# Reading a Binding Site: A Nanobody Against 7-Carboxy-7-Deazaguanine Synthase

Where do you begin on a protein surface? Here, begin with a glutamate. It sits on a strand of the target, 7-carboxy-7-deazaguanine synthase from Nitrososphaerota, and any partner settling there must answer its negative charge. Every structure and verdict below is a prediction model's view of the interface; nothing has been measured in a laboratory.

Target sequence: MAKYVQSLKIPTYLESACFDSNKFKYVLPFIDFVKIELKTVDSDFVDSKHYPNLIENALDCLRHSITSKKITYIKIVVSSKTKEEPFKKLLSAIFKVASKEDLAGFIIQPTYGISEPSLENLLNLYDIVYPYYKNVRIIPQLQKLMGAR

Starting nanobody sequence: QVQLQESGGGLVQAGGSLRLSCAASGGSSDPPAKAWFRQAPGKAREFAAGIIADGELTDYEDSVKGRFTISRDNAKNTMYLQMNSLKPEDTAVYYCAASWYLDLDDLKPEEYLRYWGKGTQVTVSS

Computed backbone of the complex, before any changes:
Amino acid sequence: MAKYVQSLKIPTYLESACFDSNKFKYVLPFIDFVKIELKTVDSDFVDSKHYPNLIENALDCLRHSITSKKITYIKIVVSSKTKEEPFKKLLSAIFKVASKEDLAGFIIQPTYGISEPSLENLLNLYDIVYPYYKNVRIIPQLQKLMGAR
Amino acid sequence: QVQLQESGGGLVQAGGSLRLSCAASGGSSDPPAKAWFRQAPGKAREFAAGIIADGELTDYEDSVKGRFTISRDNAKNTMYLQMNSLKPEDTAVYYCAASWYLDLDDLKPEEYLRYWGKGTQVTVSS
């Protein structure tokens, strides 16, 4: 008992869009919490020629995180150009790989600074996710403009 | 309450070697990401070397490649920087840093590294 109380484990977190799925798989054994970033085909930051490989890599990382029993979150980055039909297609692909019991959360994250979506756009996308998965949240991420401390 | 403590700095002649150590205390797990940064007088702090997981995934700033070797001893909760063929431009305060959070894509290591040591001075005389 005393040894356990003195030996506090600090949880580890991994965030990745899985551009390099081999690197993801290499570090995964050391990770407790995983956030898989997925993008729709109409994302401002996605080359359409590379999208099929990107999405296949991201879904493979999602599958690997789940089979490795990691606490797994989905994050979808959205912009003012994110359309409902590509977004629904992405959701369908996600839920072919994962059941709702496999996920710890589902995050809609708006882009910052460029092509920022309106609140109305975000709420519409939220409403599209909710029937699939009720633990959906809109979480903006502030740019980190200060150095590491 | 993880704390990092650097040691092994000092004064050395150009062409010489030093081995820096970074010991971690206050935690039971080994952070998956560790790095050395350095800050020369009047300059911004910059990445020097990084190590992830069990030590097989390493990265180095171009000016130190082939001269510096980062390693870790997970049993001792200690990270090392072996610095060979030292040059006067390697003169800086060297900081170790660590994180239990990794972003494998576009974030620079200094933006997600949460724990930093107080630094150790390395001075390379010509």

Residues are numbered sequentially along each chain. The glutamate is the target's Glu15. In the starting design, the binder's CDR3 runs beside that strand, sharing backbone hydrogen bonds with Tyr13 and Glu15. Binder Tyr101 hydrogen-bonds to Glu15, while binder Asp103 brings a second negative charge close to it. CDR2 lies over a target helix, where binder Leu57 meets Lys23 and Tyr26. CDR1 reaches Leu8, Ile10 and Thr12. What happens when these residues change?

## Leu102Val

Could Leu102Val, in CDR3, boost the binder's affinity for the target? Yes, it is predicted to, and the design becomes the running best. Leu102 shares backbone hydrogen bonds with the target's Tyr13 and Glu15. Val102 keeps them and also packs against Leu14. Perhaps the smaller side chain simply suits this spot better.

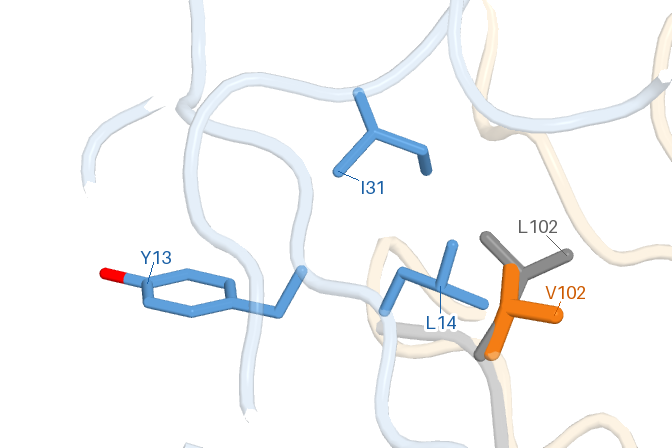
Leu102Val beside target residues Tyr13, Leu14 and Ile31, with the old side chain gray, the new one orange and the target blue. Throughout, dashed lines are the polar contacts of just the one model drawn; the text counts only contacts that most of the models share.

## Pro32Tyr

So if I introduce Pro32Tyr, in CDR1, does binding go down? Yes, the predicted binding drops sharply, and the running best stays. Pro32 rests on the target's Thr12. With Tyr32 the model no longer places the complex with confidence, so there are no new contacts to read. Tyrosine is much larger, and the space may not accommodate it.

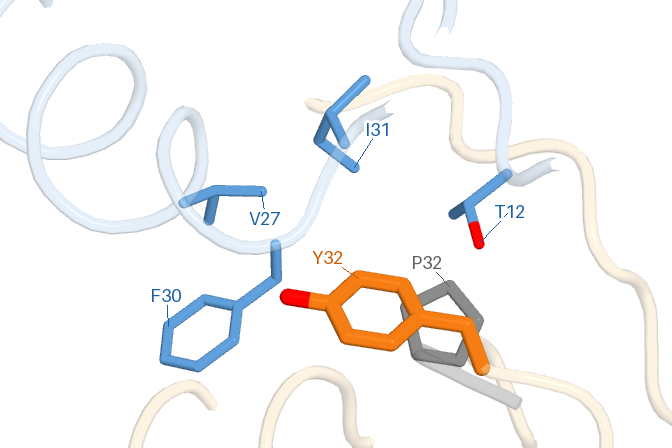
Pro32Tyr near target residues Thr12, Val27, Phe30 and Ile31.

## Leu57Gly + Tyr101Ile

Could you give me your verdict on Leu57Gly + Tyr101Ile: a help, a hindrance, or neither? A hindrance, by prediction, and a large one; the running best is unchanged. Leu57 packs on the target's Lys23 and Tyr26, and Tyr101 packs on Tyr13 and Glu15 while hydrogen-bonding to Glu15. Afterwards the modelled pose is too uncertain to interpret. Glycine has no side chain to pack and isoleucine cannot hydrogen-bond through its own, so either loss may matter.

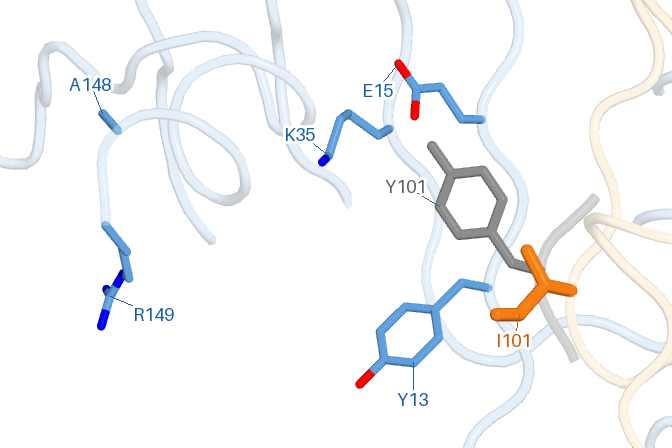
Tyr101Ile near target residues Tyr13, Glu15, Lys35, Ala148 and Arg149.

## Trp100Phe + Tyr101His

State whether Trp100Phe + Tyr101His, both in CDR3, is favourable or unfavourable for binding. Favourable, the model predicts, and this becomes the running best. Trp100 covers the target's Ile10, Pro11 and Thr12; Phe100 gives up Pro11 but keeps the backbone pairing with Tyr13. His101 keeps its packing on Tyr13 and the hydrogen bond to Glu15, losing only its packing on Glu15. A smaller aromatic ring may be enough at position 100, though the pair cannot be separated.

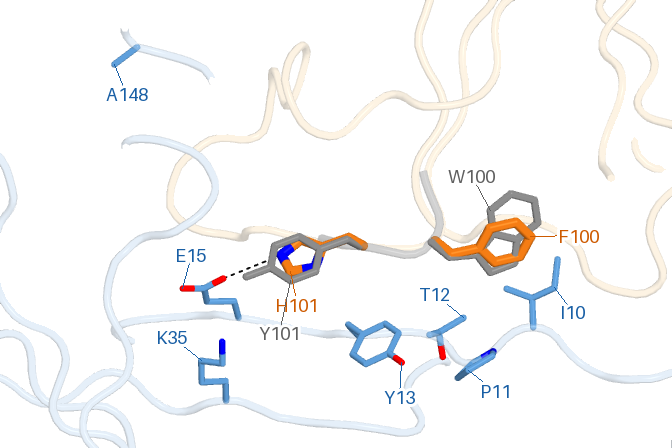
Trp100Phe and Tyr101His near target residues Ile10 to Tyr13, Glu15, Lys35 and Ala148.

## Leu57Phe + Asp103His

Could Leu57Phe + Asp103His strengthen binding to the target? Yes, and by a large margin in the prediction; the design is carried forward as the running best. On the target's helix, Phe57 keeps Lys23 and Tyr26 and adds Val27. In CDR3, Asp103 had set its negative charge near Glu15, and His103 makes only marginal contact there. Removing that like charge plausibly helps, but the larger CDR2 side chain arrives at the same moment. Nearby, Asp105 gains a hydrogen bond to Ser16, while Ala53 and Glu56 each lose a contact with Tyr26.

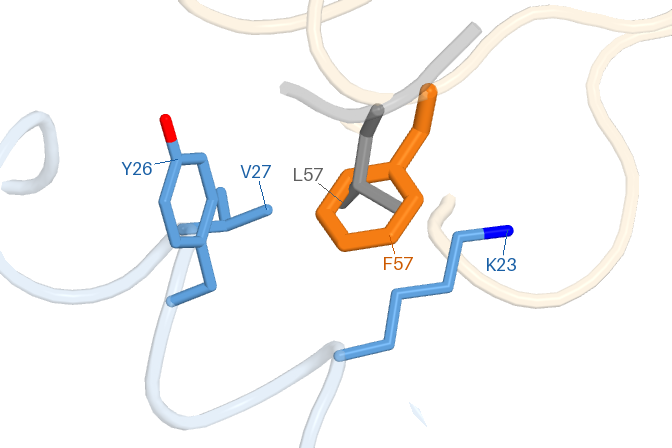
Leu57Phe against target residues Lys23, Tyr26 and Val27.

## Phe57Ala + Asp105Met

If I now introduce Phe57Ala + Asp105Met, does binding go down? Yes, far down, by prediction, and the running best holds. Phe57 packs on the target's Lys23, Tyr26 and Val27. Asp105, in CDR3, packs on Ser16 and Phe19, and its side chain hydrogen-bonds to Ser16 and to the backbone of Ala17. The new complex has no reliable pose. Alanine is small and methionine lacks the charge of aspartate, so both anchors may be weakened.

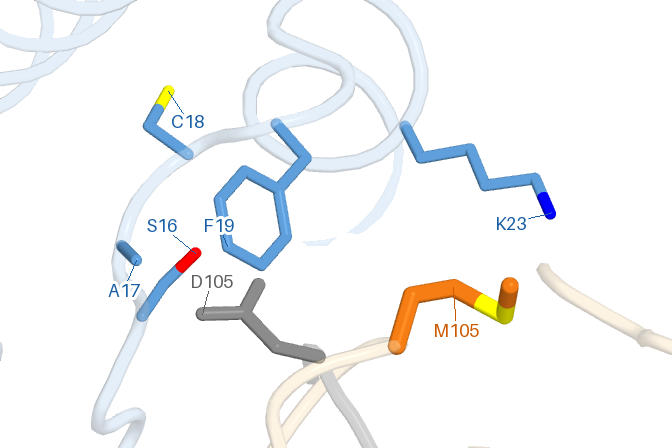
Asp105Met near target residues Ser16 to Phe19 and Lys23.

## Ser28Thr + Val102Leu

What is your verdict on Ser28Thr + Val102Leu: help, hindrance, or neither? A hindrance, predicted to be severe, so the running best stays. Yet Thr28, in CDR1, still hydrogen-bonds to the backbone of the target's Leu8, and Leu102 keeps both its backbone pairing and its packing on Leu14. His103 and Asp105 even gain packing, on Glu15 and Ala17. The contacts do not explain this fall.

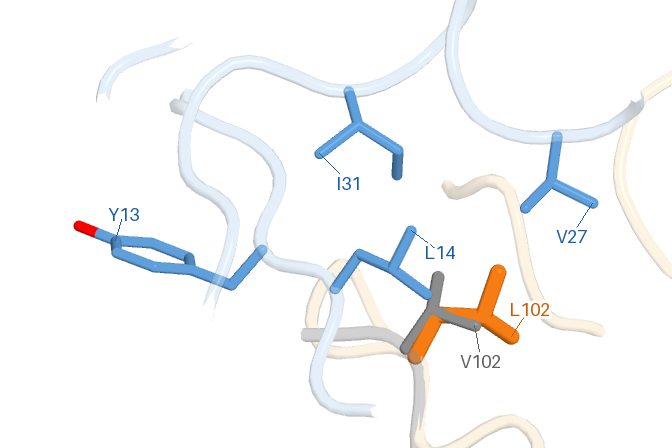
Val102Leu near target residues Tyr13, Leu14, Val27 and Ile31.

## Asp54Val + Phe100Leu

Is Asp54Val + Phe100Leu favourable or unfavourable? Strongly unfavourable, the model predicts; the running best remains. Val54, in CDR2, still packs on the target's Phe30, and Leu100 still packs on Ile10 and pairs with Tyr13. The losses fall on neighbours: His101 no longer hydrogen-bonds to Glu15, nor Asp105 to Ser16, and Ala53 leaves Phe30. Those missing polar contacts may account for part of the drop.

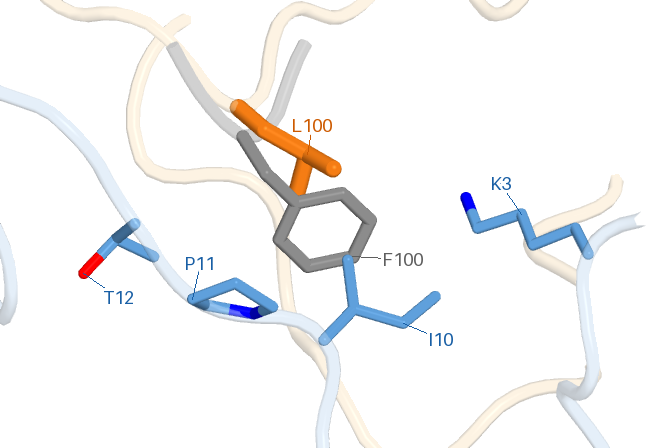
Phe100Leu near target residues Lys3, Ile10, Pro11 and Thr12.

## Ile52Phe + Phe57Gln + His101Phe

Could Ile52Phe + Phe57Gln + His101Phe raise affinity? No, the predicted binding falls a long way, and the running best is kept. Phe52, in CDR2, holds the target's Val27 and adds Phe30. But Gln57 touches only Lys23, giving up Tyr26 and Val27, and Phe101 keeps Tyr13 without the hydrogen bond to Glu15. A polar side chain at 57 and a nonpolar one at 101 both look mismatched, though three changes share the blame.

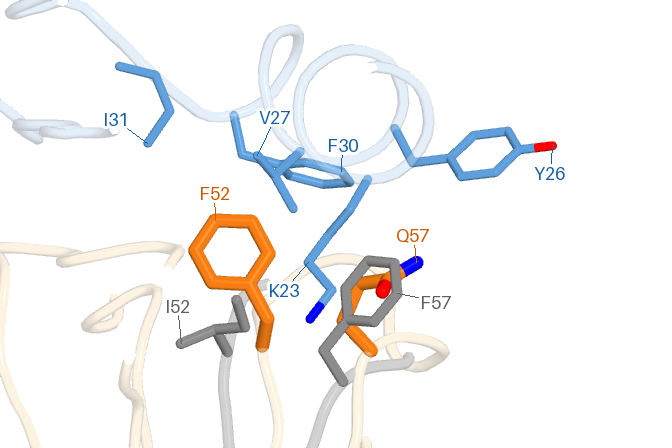
Ile52Phe and Phe57Gln near target residues Lys23, Tyr26, Val27, Phe30 and Ile31.

## Glu56Asp + Phe100Tyr + Leu104Asp

Suppose I introduce Glu56Asp + Phe100Tyr + Leu104Asp; does binding drop? Yes, heavily, by prediction, and the running best stands. Some contacts improve: Asp56 hydrogen-bonds to the target's Tyr26, and Tyr100 adds Thr12. Leu104, however, packs on Leu14, Ser16, Lys23 and Phe24 and pairs with Glu15 through its backbone. Asp104 loses Phe24 and that pairing, gains hydrogen bonds to Ser16 and Lys23, and the whole pose shifts. A charge probably sits poorly among such greasy neighbours.

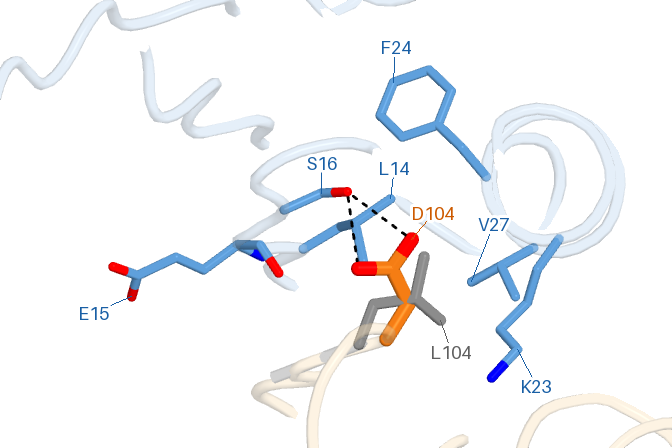
Leu104Asp near target residues Leu14, Glu15, Ser16, Lys23, Phe24 and Val27.

## Phe57Tyr + Glu111Leu

And Phe57Tyr + Glu111Leu: a help, a hindrance, or neither? A hindrance, the model predicts, though not a drastic one; the running best is retained. Tyr57 keeps the target's Lys23 and Tyr26 but loses Val27. In CDR3, Glu111 hardly meets Gln143, whereas Leu111 packs on Leu142. Tyrosine's added hydroxyl may be unwelcome at 57, but the new contact at 111 leaves the cause open.

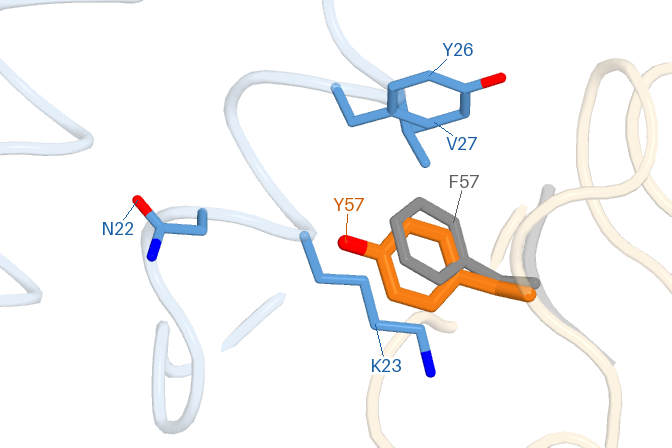
Phe57Tyr near target residues Asn22, Lys23, Tyr26 and Val27.

## Ser28Ala + Phe100Tyr

State whether Ser28Ala + Phe100Tyr is favourable. It is unfavourable, with a large predicted loss, and the running best does not change. Ala28 packs on the target's Leu8 but cannot make serine's side-chain hydrogen bond to that residue's backbone. Tyr100 adds Thr12 to its Ile10 contact, while His101 loses its hydrogen bond to Glu15. Fewer polar contacts plausibly cost more than the extra packing returns.

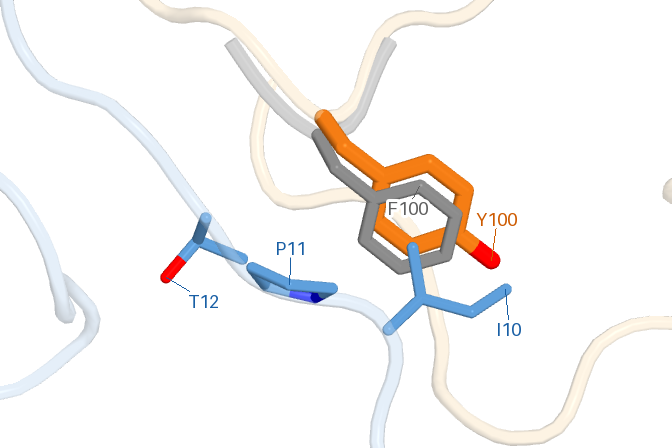
Phe100Tyr near target residues Ile10, Pro11 and Thr12.

## Ser28Thr + Leu104Asp

Could Ser28Thr + Leu104Asp improve binding? No, it is predicted to weaken it badly, so the running best stays. Thr28 only grazes the target's Leu8, without the earlier hydrogen bond. Asp104 again trades Phe24 and the backbone pairing with Glu15 for hydrogen bonds to Ser16 and Lys23. The pose shifts, and Asp105 loses its contacts with Ser16. Once more, a charge replacing a greasy side chain is the likeliest problem.

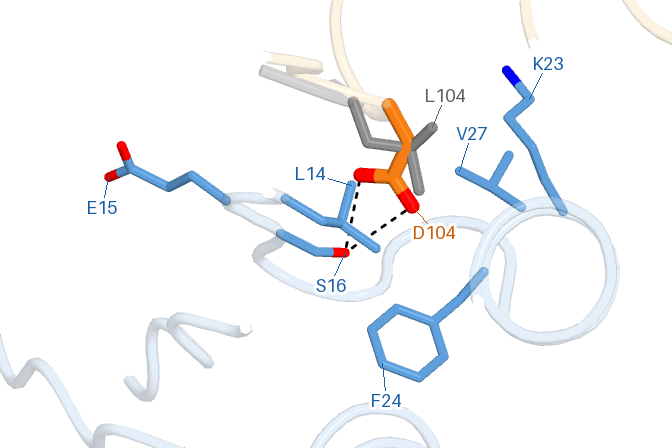
Leu104Asp, here alongside Ser28Thr, near target residues Leu14, Glu15, Ser16, Lys23, Phe24 and Val27.

## Phe100Tyr + His101Tyr

If I introduce Phe100Tyr + His101Tyr, does binding fall? Yes, it is predicted to fall, though not dramatically, and the running best holds. The contacts actually grow: Tyr100 adds the target's Thr12, Tyr101 adds packing on Glu15 while keeping its hydrogen bond, and Ser28 gains a hydrogen bond to the backbone of Ile10. Nothing in that list explains the decline.

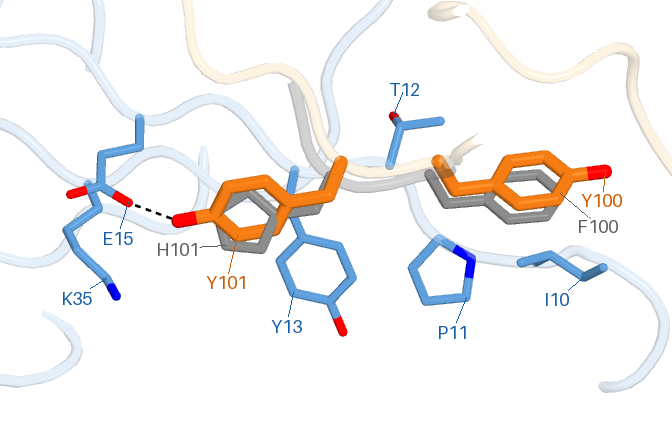
Phe100Tyr and His101Tyr near target residues Ile10 to Tyr13, Glu15 and Lys35.

## Ile52Val + Phe100Arg

Your verdict on Ile52Val + Phe100Arg? A hindrance, and a large one by prediction; the running best survives. Val52 still packs on the target's Val27. Arg100 packs on Ile10 and Thr12 and keeps the backbone pairing with Tyr13. The contacts look healthy, so the cost may lie in placing a positive charge against greasy Ile10.

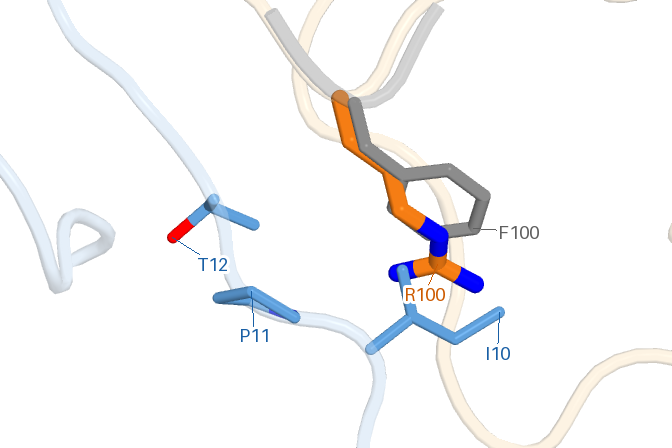
Phe100Arg near target residues Ile10, Pro11 and Thr12.

## Phe57Leu + His101Tyr + Leu113Phe

Is Phe57Leu + His101Tyr + Leu113Phe favourable or unfavourable? Favourable, the model predicts, and this design becomes the running best. Leu57 gives up the target's Val27 but keeps Lys23 and Tyr26. Tyr101 adds packing on Glu15 and hydrogen-bonds to both Glu15 and Lys35. Position 113, in CDR3, has no steady target contact before or after. The extra polar contact at 101 is a plausible source of the gain, not a proven one.

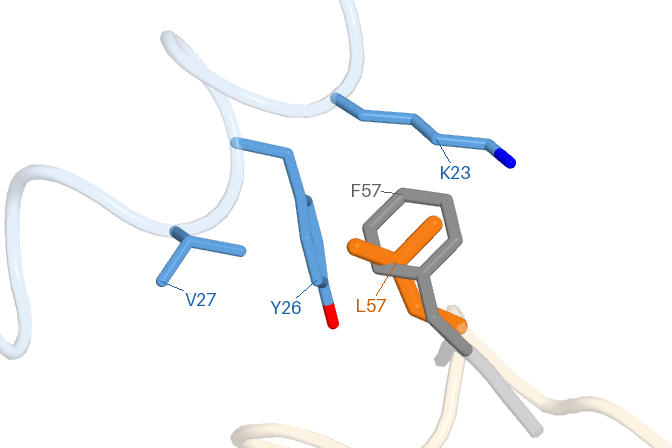
Phe57Leu against target residues Lys23, Tyr26 and Val27.

## Phe100Leu + Leu104Asp

Could Phe100Leu + Leu104Asp boost affinity from here? No, the predicted binding falls a long way, and the running best is unchanged. Leu100 retains the target's Ile10 and the pairing with Tyr13. Asp104 loses Lys23, Phe24 and its pairing with Glu15, gaining a hydrogen bond to Ser16. The pose shifts, Tyr101 loses its hydrogen bond to Lys35, and Asp105 loses Ser16. The charge at 104 is again the natural suspect.

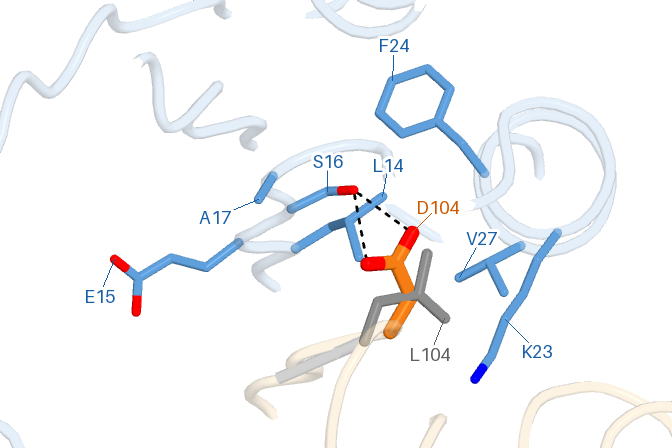
Leu104Asp, here alongside Phe100Leu, near target residues Leu14 to Ala17, Lys23, Phe24 and Val27.

## Leu104Glu + Asp105Glu

If I introduce Leu104Glu + Asp105Glu, does binding go down? Yes, steeply, by prediction, and the running best stays. Glu104 packs only on the target's Ser16. Glu105 keeps its hydrogen bond to Ser16 but loses Phe19 and the backbone of Ala17, and Tyr101 loses its hydrogen bond to Lys35. Equal charge does not make glutamate equivalent to aspartate: its greater length may spoil the fit at 105.

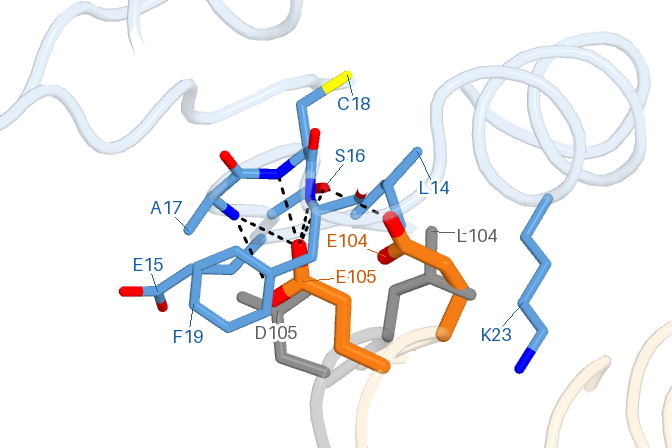
Leu104Glu and Asp105Glu near target residues Leu14 to Phe19 and Lys23.

## The design that remains

The overall best is the design with Phe57Leu + His101Tyr + Leu113Phe, predicted to bind far better than the start. Positions 57 and 101 have returned to their original residues, so its net changes are Trp100Phe, Leu102Val, Asp103His and Leu113Phe.

Final nanobody sequence: QVQLQESGGGLVQAGGSLRLSCAASGGSSDPPAKAWFRQAPGKAREFAAGIIADGELTDYEDSVKGRFTISRDNAKNTMYLQMNSLKPEDTAVYYCAASFYVHLDDLKPEEYFRYWGKGTQVTVSS

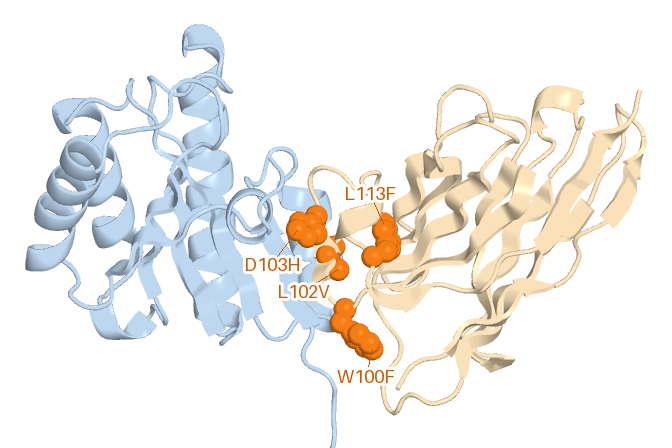
The whole final complex, with the target pale blue, the binder pale orange and the side chains that differ from the start as orange spheres.

## What does this target want from a binder?

The predictions favor a CDR3 that pairs with the strand from Tyr13 to Glu15. At 104 they favor leucine, facing Leu14 and Phe24; aspartate, with three different sets of partners, and glutamate, once, all accompany large losses. At 105 they favor aspartate, near Ser16 and Ala17, over methionine or glutamate. At 100, phenylalanine sits in the best designs, while leucine, tyrosine and arginine appear only in losing ones.

Facing Glu15, position 101 wants a side chain that can hydrogen-bond, tyrosine or histidine, and 103 seems better without a negative charge. On the helix, 57 wants a sizeable greasy side chain, leucine or phenylalanine; glycine, alanine and glutamine coincide with large losses, tyrosine with a smaller one. In CDR1, serine at 28 looks worth keeping.

How firm is all this? Only Leu102Val and Pro32Tyr are tried alone, so valine at 102 and proline at 32 have the cleanest predicted support. The other lessons come from substitutions made together, and deserve testing one at a time.